# A nanobody against a lipocalin-like protein from Cytophagales

The nanobody in this study covers a patch of strands and loops on a lipocalin-like domain-containing protein from Cytophagales. The strands present tyrosines, threonines and a glutamate, while the loops offer leucines, a valine, an alanine and exposed backbone.

Target sequence: MKSFKKQLASVALGVLSLLSACDSPELAQIDAPLVGTWQLDAVTYGLTGITVRGDSLPFTESREYTTEGTFTIKHEERMIETGTFYTGRNSTGLLYQEAVYYPQDTTYQAYEVSSEGRLYLYERSAQGAVLADGATYEYKRQ

Starting nanobody: QVQLQESGGGLVQAGGSLRLSCAASGNFNPFSPMGWYRQAPGKEREFVAAITFLGSTDYADSVKGRFTISRDNAKNTVYLQMNSLKPEDTAVYYCASAQGLYWGQGTQVTVSS

Backbone model:
């Protein structure tokens, strides 16, 4: 069998199933607990430790993360950002966390999702940076 | 500025137990992961254990099943319960914040045979 043709055929037939594995962070993984629609419920400011919650928030925000690797952010019911994302272990900083990555502007947010359906997102920063006084955002699942 | 204050180190015989504490004070983010590293004489500093705000844990293979990390979020304090101690656990133990900027001064753990 001609090796180039056979390799192309094998790659073409298997490409849809194999891209999750290896070299591209944009294709790596989507963490199932992050998927869904989230409503902002509180902000804790890292510099002061003060939490603003509920009706005291200066705006409303919702976020959607899809199984297809797309996200949408709305403020006051208006889309302010959309794009692609992927998830993975954050190796920036001293201790590992799960993180969502935004390839369009090369930023990330560390996060945790509780069993009670709360998302804790840390302040968005450039990949490779750690914010000492970044805010923490809490969301409820819709 | 952030301060991390370790306590609980000491001398213990092999098979014994110690509990380390690390209290965070100052302007640290209370949602940051906290954890422990250790450094034995002549060796590189190595990861021991970490805990997130929601209580997810990670351990070095060498301490799994013997060490337990826990956290009191109200006190901004992380604990390391060290059981079944071995001479190889002898090191200075450092508390660390996931912000990467803050380390404690360390507490000595010495395990005699």
């Amino acid at each position: 069998m001609k090796s180039f043709k056979k390799q192309l055929a094998s790659v073409a037939l298997g490409v849809l199933s194999l891209l999750s594995a290896c070299d591209s962070p944009e294709l790596a993984q989507i963490d199932a607990p992050l998927v869904g629609t989230w409503q902002l419920d509180a902000v804790t400011y890292g510099l002061t430790g003060i939490t603003v919650r509920g009706d005291s928030l200066p705006f409303t925000e919702s976020r959607e993360y899809t199984t297809e690797g797309t996200f949408t952010i709305k403020h006051e019911e208006r889309m302010i950002e959309t794009g692609t994302f992927y998830t993975g272990r954050n190796s920036t900083g001293l201790l590992y966390q799960e993180a969502v990555y935004y390839p369009q502007d090369t930023t990330y947010q560390a996060y945790e999702v509780s069993s009670e359906g709360r998302l804790y997102l840390y302040e968005r920063s450039a990949q490779g940076a750690v914010l000492a006084d970044g805010a923490t955002y809490e969301y409820k699942r819709q | 500025q952030v301060q991390l204050q370790e306590s609980g180190g000491g001398l213990v015989q092999a098979g014994g137990s110690l509990r380390l504490s690390c209290a965070a004070s100052g302007n640290f983010n209370p949602f940051s992961p906290m954890g422990w590293y250790r450094q034995a004489p002549g060796k590189e500093r190595e990861f021991v254990a970490a805990i997130t705000f929601l209580g997810s844990t990670d351990y070095a293979d060498s301490v799994k099943g013997r060490f337990t990390i826990s956290r009191d979020n109200a006190k901004n304090t992380v604990y390391l319960q060290m059981n079944s101690l071995k001479p190889e656990d002898t090191a200075v133990y450092y508390c660390a914040s996931a912000q990467g900027l803050y380390w404690g001064q360390g507490t000595q753990v010495t395990v005699s045979s």

Numbering runs sequentially along each chain and follows no antibody scheme. All structures and binding outcomes here are computed predictions, not measurements.

At the outset, the binder's CDR1 loop lays Phe31 on the strands, CDR2 hydrogen-bonds to target Glu112, and CDR3 reaches target Val130 and Ala132. The binder's framework residues Tyr37 and Trp103 meet target Leu94. Each step mutates the binder, starting from the best design so far, and is judged against that design.

## Step 1: Asp58Asn, Ala96Thr and Ala98Leu

Asp58 in CDR2 forms a salt bridge with target Arg89. In CDR3, Ala96 grazes target Leu95 and Ala98 grazes target Val130. The variant's predicted grip is tighter than before, and all three mutations are carried forward.

Asn58 trades the salt bridge for contact with target Tyr96, Thr96 rests on target Leu95, and Leu98 makes only glancing contacts. The binder's Gln99 now touches Leu95 and bonds to its backbone, although its Phe53 loses a backbone bond to target Glu112. Closer enclosure of Leu95 may explain the gain, but this step cannot apportion credit.

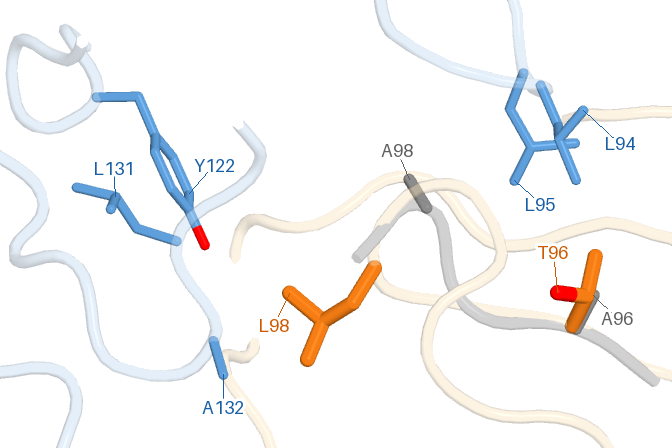
Ala98Leu and Ala96Thr near target Leu94, Leu95, Tyr122 and Ala132, with old side chains gray, new ones orange and target residues blue. Each close-up shows one of several predicted models, with close polar atoms joined by dashes; the discussion ignores those that don't recur across predictions.

## Step 2: Phe31Gln

Phe31 lies against target Thr44, Tyr120 and Thr136. Following Phe31Gln, the binder is predicted to bind about as strongly as before, and Phe31 stays.

Gln31 touches target Tyr122 and Thr136 and hydrogen-bonds to both, reaching Tyr122 through its own backbone. These polar contacts may offset the lost ring.

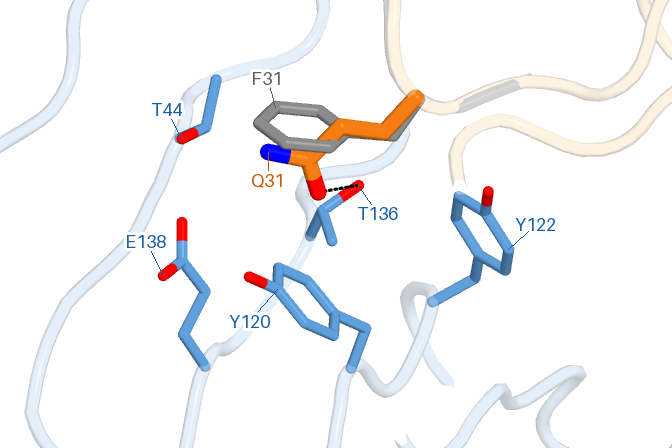
Phe31Gln near target Thr44, Tyr120, Tyr122 and Thr136, with the old binder laid onto the new pose.

## Step 3: Phe31Ile, Pro33Met and Gly55Ser

Phe31 covers the strands, Pro33 in CDR1 sits against target Leu95 and Gln97, and Gly55 in CDR2 brushes target Glu112. Carrying these mutations, the binder is expected to attach far less firmly, and they are discarded.

No reliable pose emerges. Replacing proline and glycine changes backbone preferences in both loops, which is a possible cause.

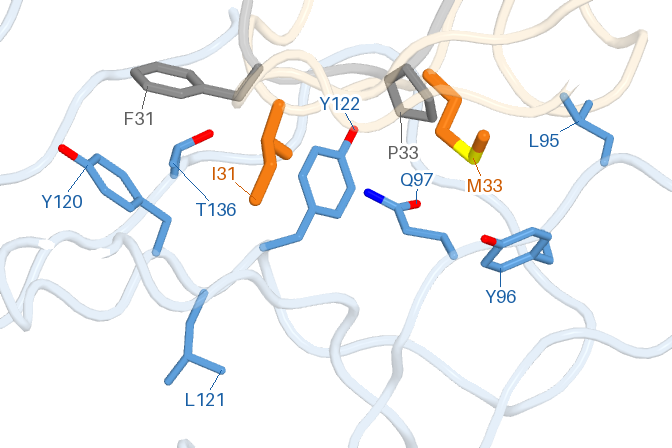
Phe31Ile and Pro33Met near target Leu95, Gln97, Tyr120 and Thr136.

## Step 4: Phe53Asp, Leu54Met and Leu98Asn

Phe53 and Leu54 in CDR2 both lean on target Tyr120. Leu54 also touches target Ser114 and Glu112, bonding to the latter through its backbone, while Leu98 skims the target around Ala132. The prediction is that these mutations greatly weaken binding, so none is kept.

The variant's placement is uncertain. Asp53 would remove a ring and bring negative charge near Glu112, though its effect is not isolated.

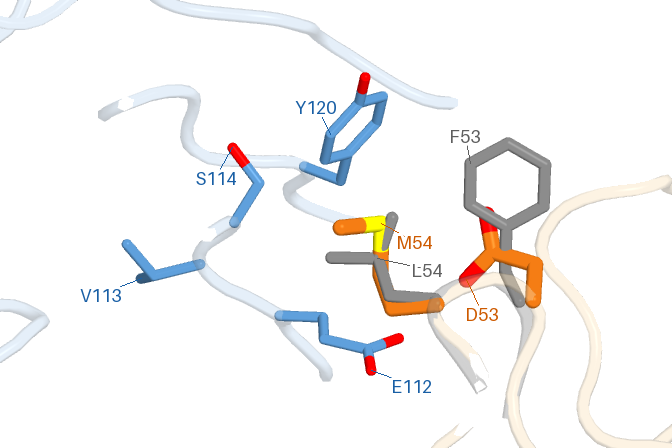
Leu54Met and Phe53Asp near target Glu112, Ser114 and Tyr120, with the variant laid onto the earlier design's pose.

## Step 5: Leu98Ser

Leu98 lightly touches target Tyr122, Val130, Leu131 and Ala132. The serine variant's modelled grip is no tighter or looser, and leucine remains.

Ser98 only grazes Ala132, and the binder's Asn27 loses a bond to the backbone of target Leu47. Leucine's loose contacts apparently contribute little.

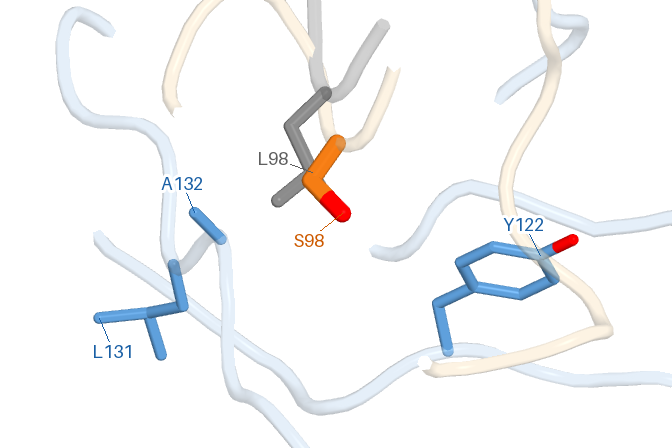
Leu98Ser near target Tyr122, Leu131 and Ala132.

## Step 6: Pro33Thr, Phe53His and Leu101Phe

Pro33 contacts target Leu95 and Gln97, Phe53 contacts target Tyr120, and Leu101 in CDR3 contacts target Val130 and Ala132. Following these mutations, predicted binding is much weaker, and the set is dropped.

There is no dependable pose to interpret. Separate nonpolar contacts are altered together, so the cause stays open.

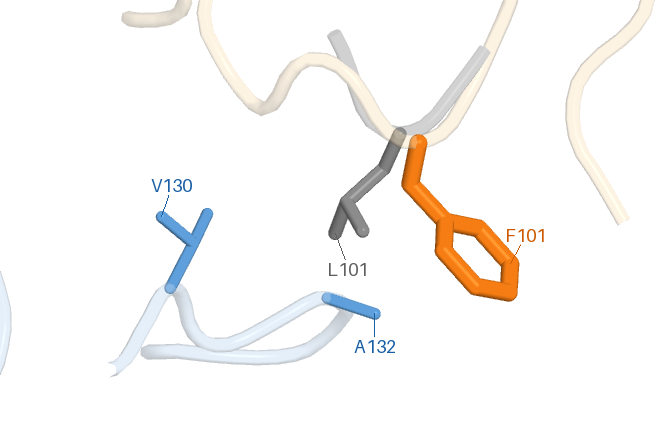
Leu101Phe near target Val130 and Ala132, with the variant laid onto the earlier design's pose.

## Step 7: Phe31His

Phe31 again starts against target Thr44, Tyr120 and Thr136. Carrying histidine, the binder should attach with about equal firmness according to the prediction, and phenylalanine is retained.

His31 touches the same residues, and the binder's Asn27 gains contact with target Leu47. Like the glutamine result, this suggests that the site accepts polar side chains able to cover it.

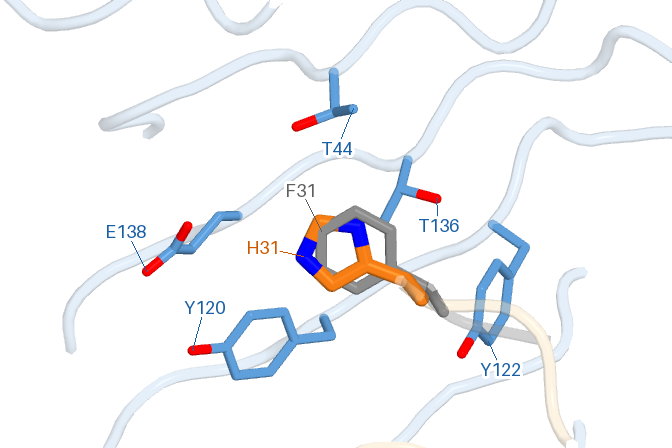
Phe31His near target Thr44, Tyr120 and Thr136.

## Step 8: Ala50Pro

Ala50 in CDR2 rests against target Leu95. Proline is predicted to weaken binding sharply and is not adopted.

The complex cannot be placed with confidence. Proline lacks a backbone hydrogen-bond donor and may distort the binder strand that supports this contact.

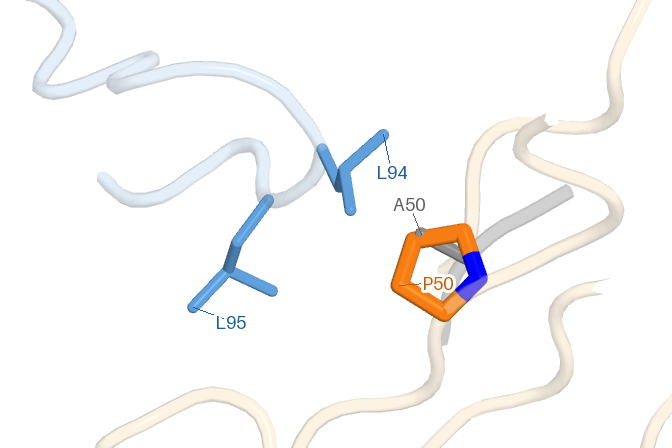
Ala50Pro near target Leu94 and Leu95.

## Step 9: Phe31Met, Phe53Leu and Gly100Pro

Both phenylalanines touch target Tyr120, and Gly100 in CDR3 brushes target Leu94. The variant's computed grip is far looser, and it is set aside.

No trustworthy pose results. Either the loss of the rings or a stiffened CDR3 could be responsible.

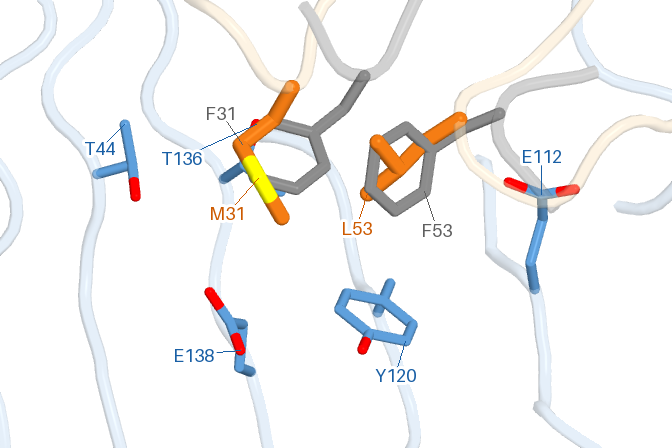
Phe31Met and Phe53Leu near target Thr44, Glu112, Tyr120 and Thr136.

## Step 10: Thr96Ala

Thr96 presses on target Leu95. Following its return to alanine, the binder is predicted to bind far more weakly, so threonine stays.

Ala96 hardly reaches Leu95, and the binder's Gln99 loses both its contact and its backbone bond there. New contacts elsewhere, including a bond from binder Gly100 to target Ala132, do not compensate. This isolates one mutation from step 1 and suggests that threonine helps seat CDR3 against Leu95.

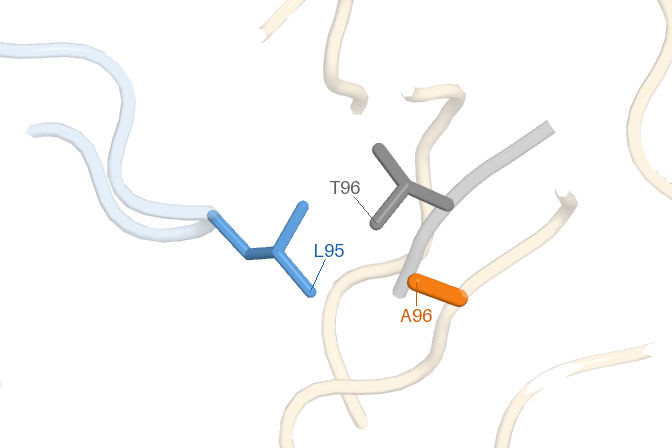
Thr96Ala beside target Leu95.

## Step 11: Thr52Tyr

Thr52 in CDR2 hydrogen-bonds to target Glu112. Carrying tyrosine, the binder is expected to attach much less firmly, and the mutation is discarded.

No convincing pose is found. Tyrosine keeps a hydroxyl but holds it much farther out, probably missing Glu112 and crowding the interface.

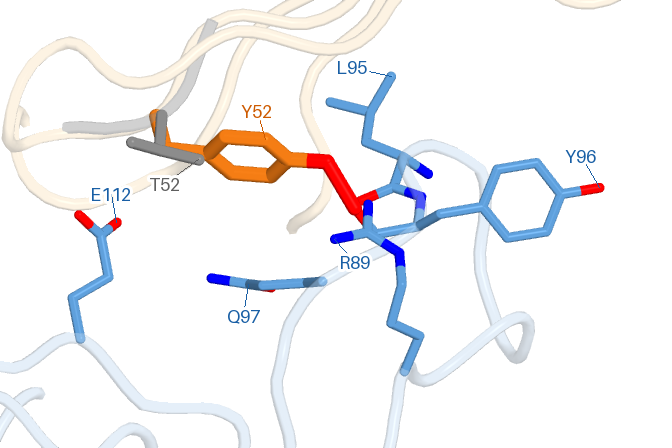
Thr52Tyr near target Arg89, Leu95, Gln97 and Glu112.

## Step 12: Pro30Arg

Pro30 in CDR1 has no consistent contact with the target. Arginine is predicted to strengthen binding and joins the best design so far.

Arg30 only skims target Thr44 and Thr51, which hardly explains the gain. Removing proline may let the loop settle more favorably.

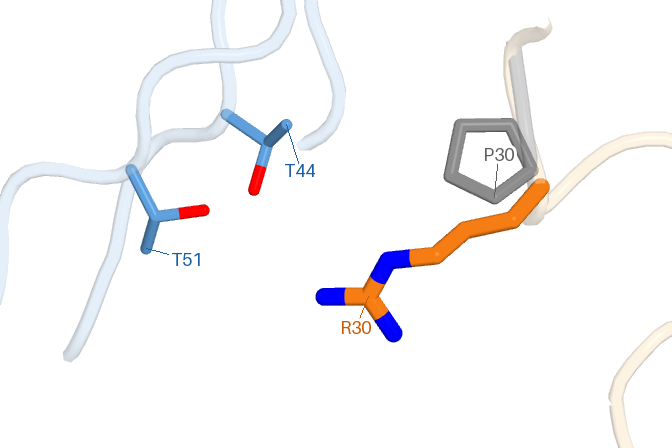
Pro30Arg near target Thr44 and Thr51.

## Step 13: Pro33Asn

Pro33 lies on target Leu95 and Gln97. The asparagine variant's predicted grip is looser, and proline is kept.

Asn33 still touches Leu95 and bonds to the backbone of target Tyr96, while binder Arg30 bonds to target Thr51. However, the Gln97 contact disappears, and the binder's Gln99 and Leu101 lose target Val130. The added hydrogen bonds seem not to repay the lost packing.

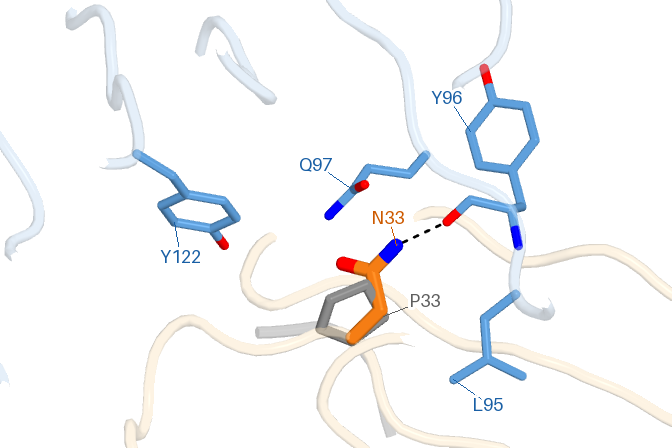
Pro33Asn near target Leu95, Tyr96 and Gln97.

## Step 14: Thr96Ala

With Arg30 now present, Thr96 still contacts target Leu95. Following Thr96Ala, modelled binding is weaker, and threonine again stays.

Ala96 makes no lasting contact, and the binder's Gln99 loses its bonds to the backbone of target Leu94 and Leu95. The pattern echoes step 10, with a smaller penalty.

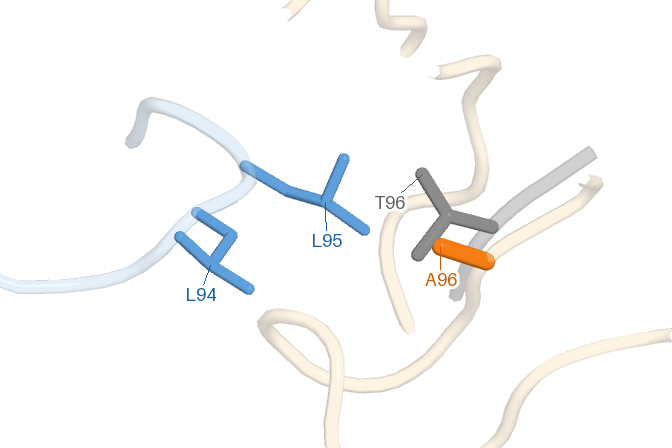
Thr96Ala near target Leu94 and Leu95.

## Step 15: Thr96Asn

The starting point is once more Thr96 against target Leu95. Carrying asparagine, the binder is predicted to attach less firmly, so the mutation is dropped.

Asn96 only grazes the leucine. Since neither alanine nor asparagine substitutes well, threonine's branched shape and methyl group probably matter more than polarity alone.

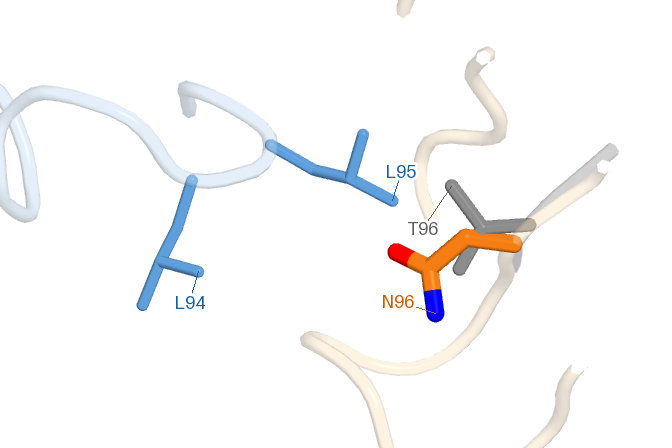
Thr96Asn near target Leu94 and Leu95.

## Step 16: Pro33Ile, Met34Lys and Gly35Pro

Pro33 meets target Leu95 and Gln97, while its neighbors Met34 and Gly35 touch Leu95 only lightly. These mutations are predicted to weaken binding severely, and none is retained.

The pose becomes unreliable. Position 34 usually points into a nanobody's core, so a charge there, beside a new proline, may disturb the fold.

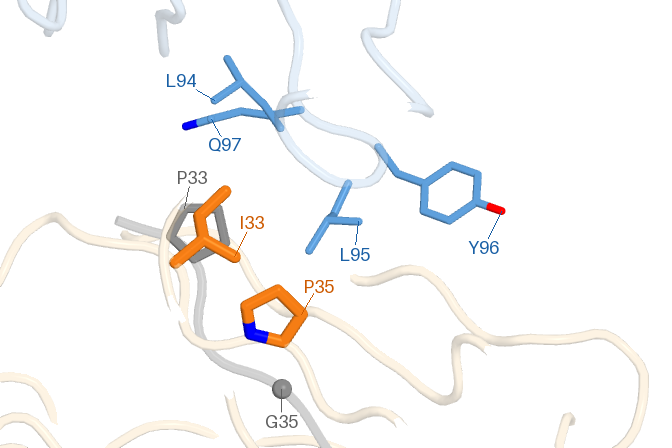
Pro33Ile and Gly35Pro near target Leu94, Leu95, Tyr96 and Gln97.

## Step 17: Leu98Met

Leu98 now rests on target Ala132. The methionine variant's predicted grip is tighter, and Met98 is carried forward.

Met98 keeps that contact, and the distant binder residue Asn27 gains a bond to the backbone of target Gly46. The local contacts do not explain the improvement, although a flexible, unbranched chain may fit more easily.

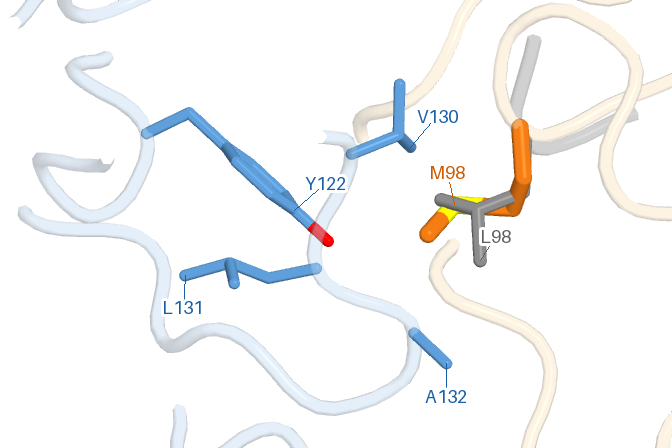
Leu98Met near target Tyr122, Val130, Leu131 and Ala132.

## Step 18: Met98Ser

Met98 lies against target Ala132. Following Met98Ser, the binder is predicted to bind more weakly, and methionine stays.

Ser98 scarcely reaches Ala132. Binder Asn27 loses its bonds to target Gly46 and Leu47, binder Phe47 leaves target Leu95, and binder Arg30 approaches the like-charged target Arg53. Because serine earlier matched leucine, methionine's advantage probably reflects its particular fit more than nonpolar bulk.

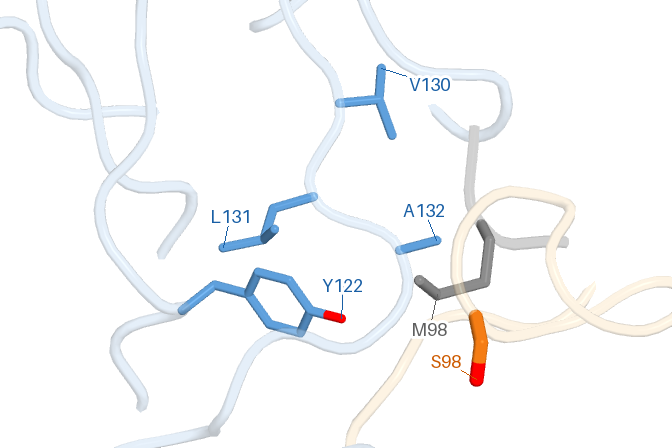
Met98Ser near target Tyr122, Val130, Leu131 and Ala132.

## What this target wants from a binder

The best design overall comes from step 17 and differs from the start by Pro30Arg, Asp58Asn, Ala96Thr and Ala98Met. Its interface is modelled with confidence, and its predicted binding is far stronger than the starting nanobody's.

Final nanobody: QVQLQESGGGLVQAGGSLRLSCAASGNFNRFSPMGWYRQAPGKEREFVAAITFLGSTNYADSVKGRFTISRDNAKNTVYLQMNSLKPEDTAVYYCTSMQGLYWGQGTQVTVSS

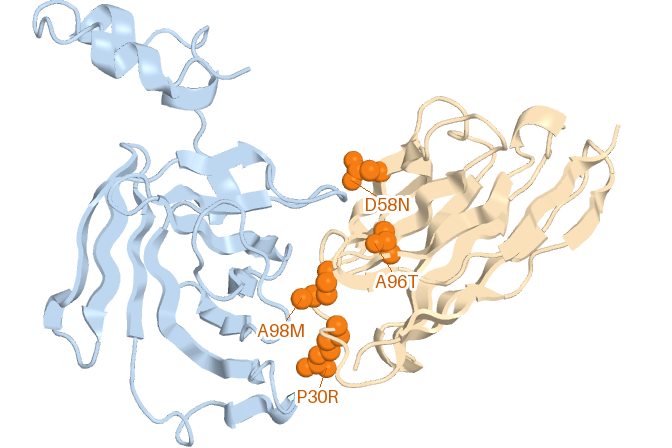
The whole final complex, with the target pale blue, the binder pale orange and the side chains that differ from the start shown as orange spheres.

The predictions favor a close fit around target Leu94 and Leu95. The binder's Tyr37 and Trp103 cover Leu94, its Pro33, Phe47, Ala50 and Thr96 surround Leu95, and its Gln99 bonds to the backbone of both. Small, branched threonine at binder position 96 is the best-supported preference.

On the strands, the favored design keeps Thr52 as a short hydrogen-bond donor to target Glu112, with nonpolar Phe53 and Leu54 against target Tyr120, though those two are never mutated alone. Binder position 31 accepts phenylalanine, histidine or glutamine. Near target Val130 and Ala132, the predictions favor flexible methionine at binder position 98, alongside the original Leu101. At the periphery, they prefer arginine to proline at binder position 30.

They argue against proline at binder position 50, tyrosine at 52, asparagine at 33, and alanine or asparagine at 96. Every combination that replaces Pro33 or Phe53 also fares badly, although no single mutation in those sets can be blamed.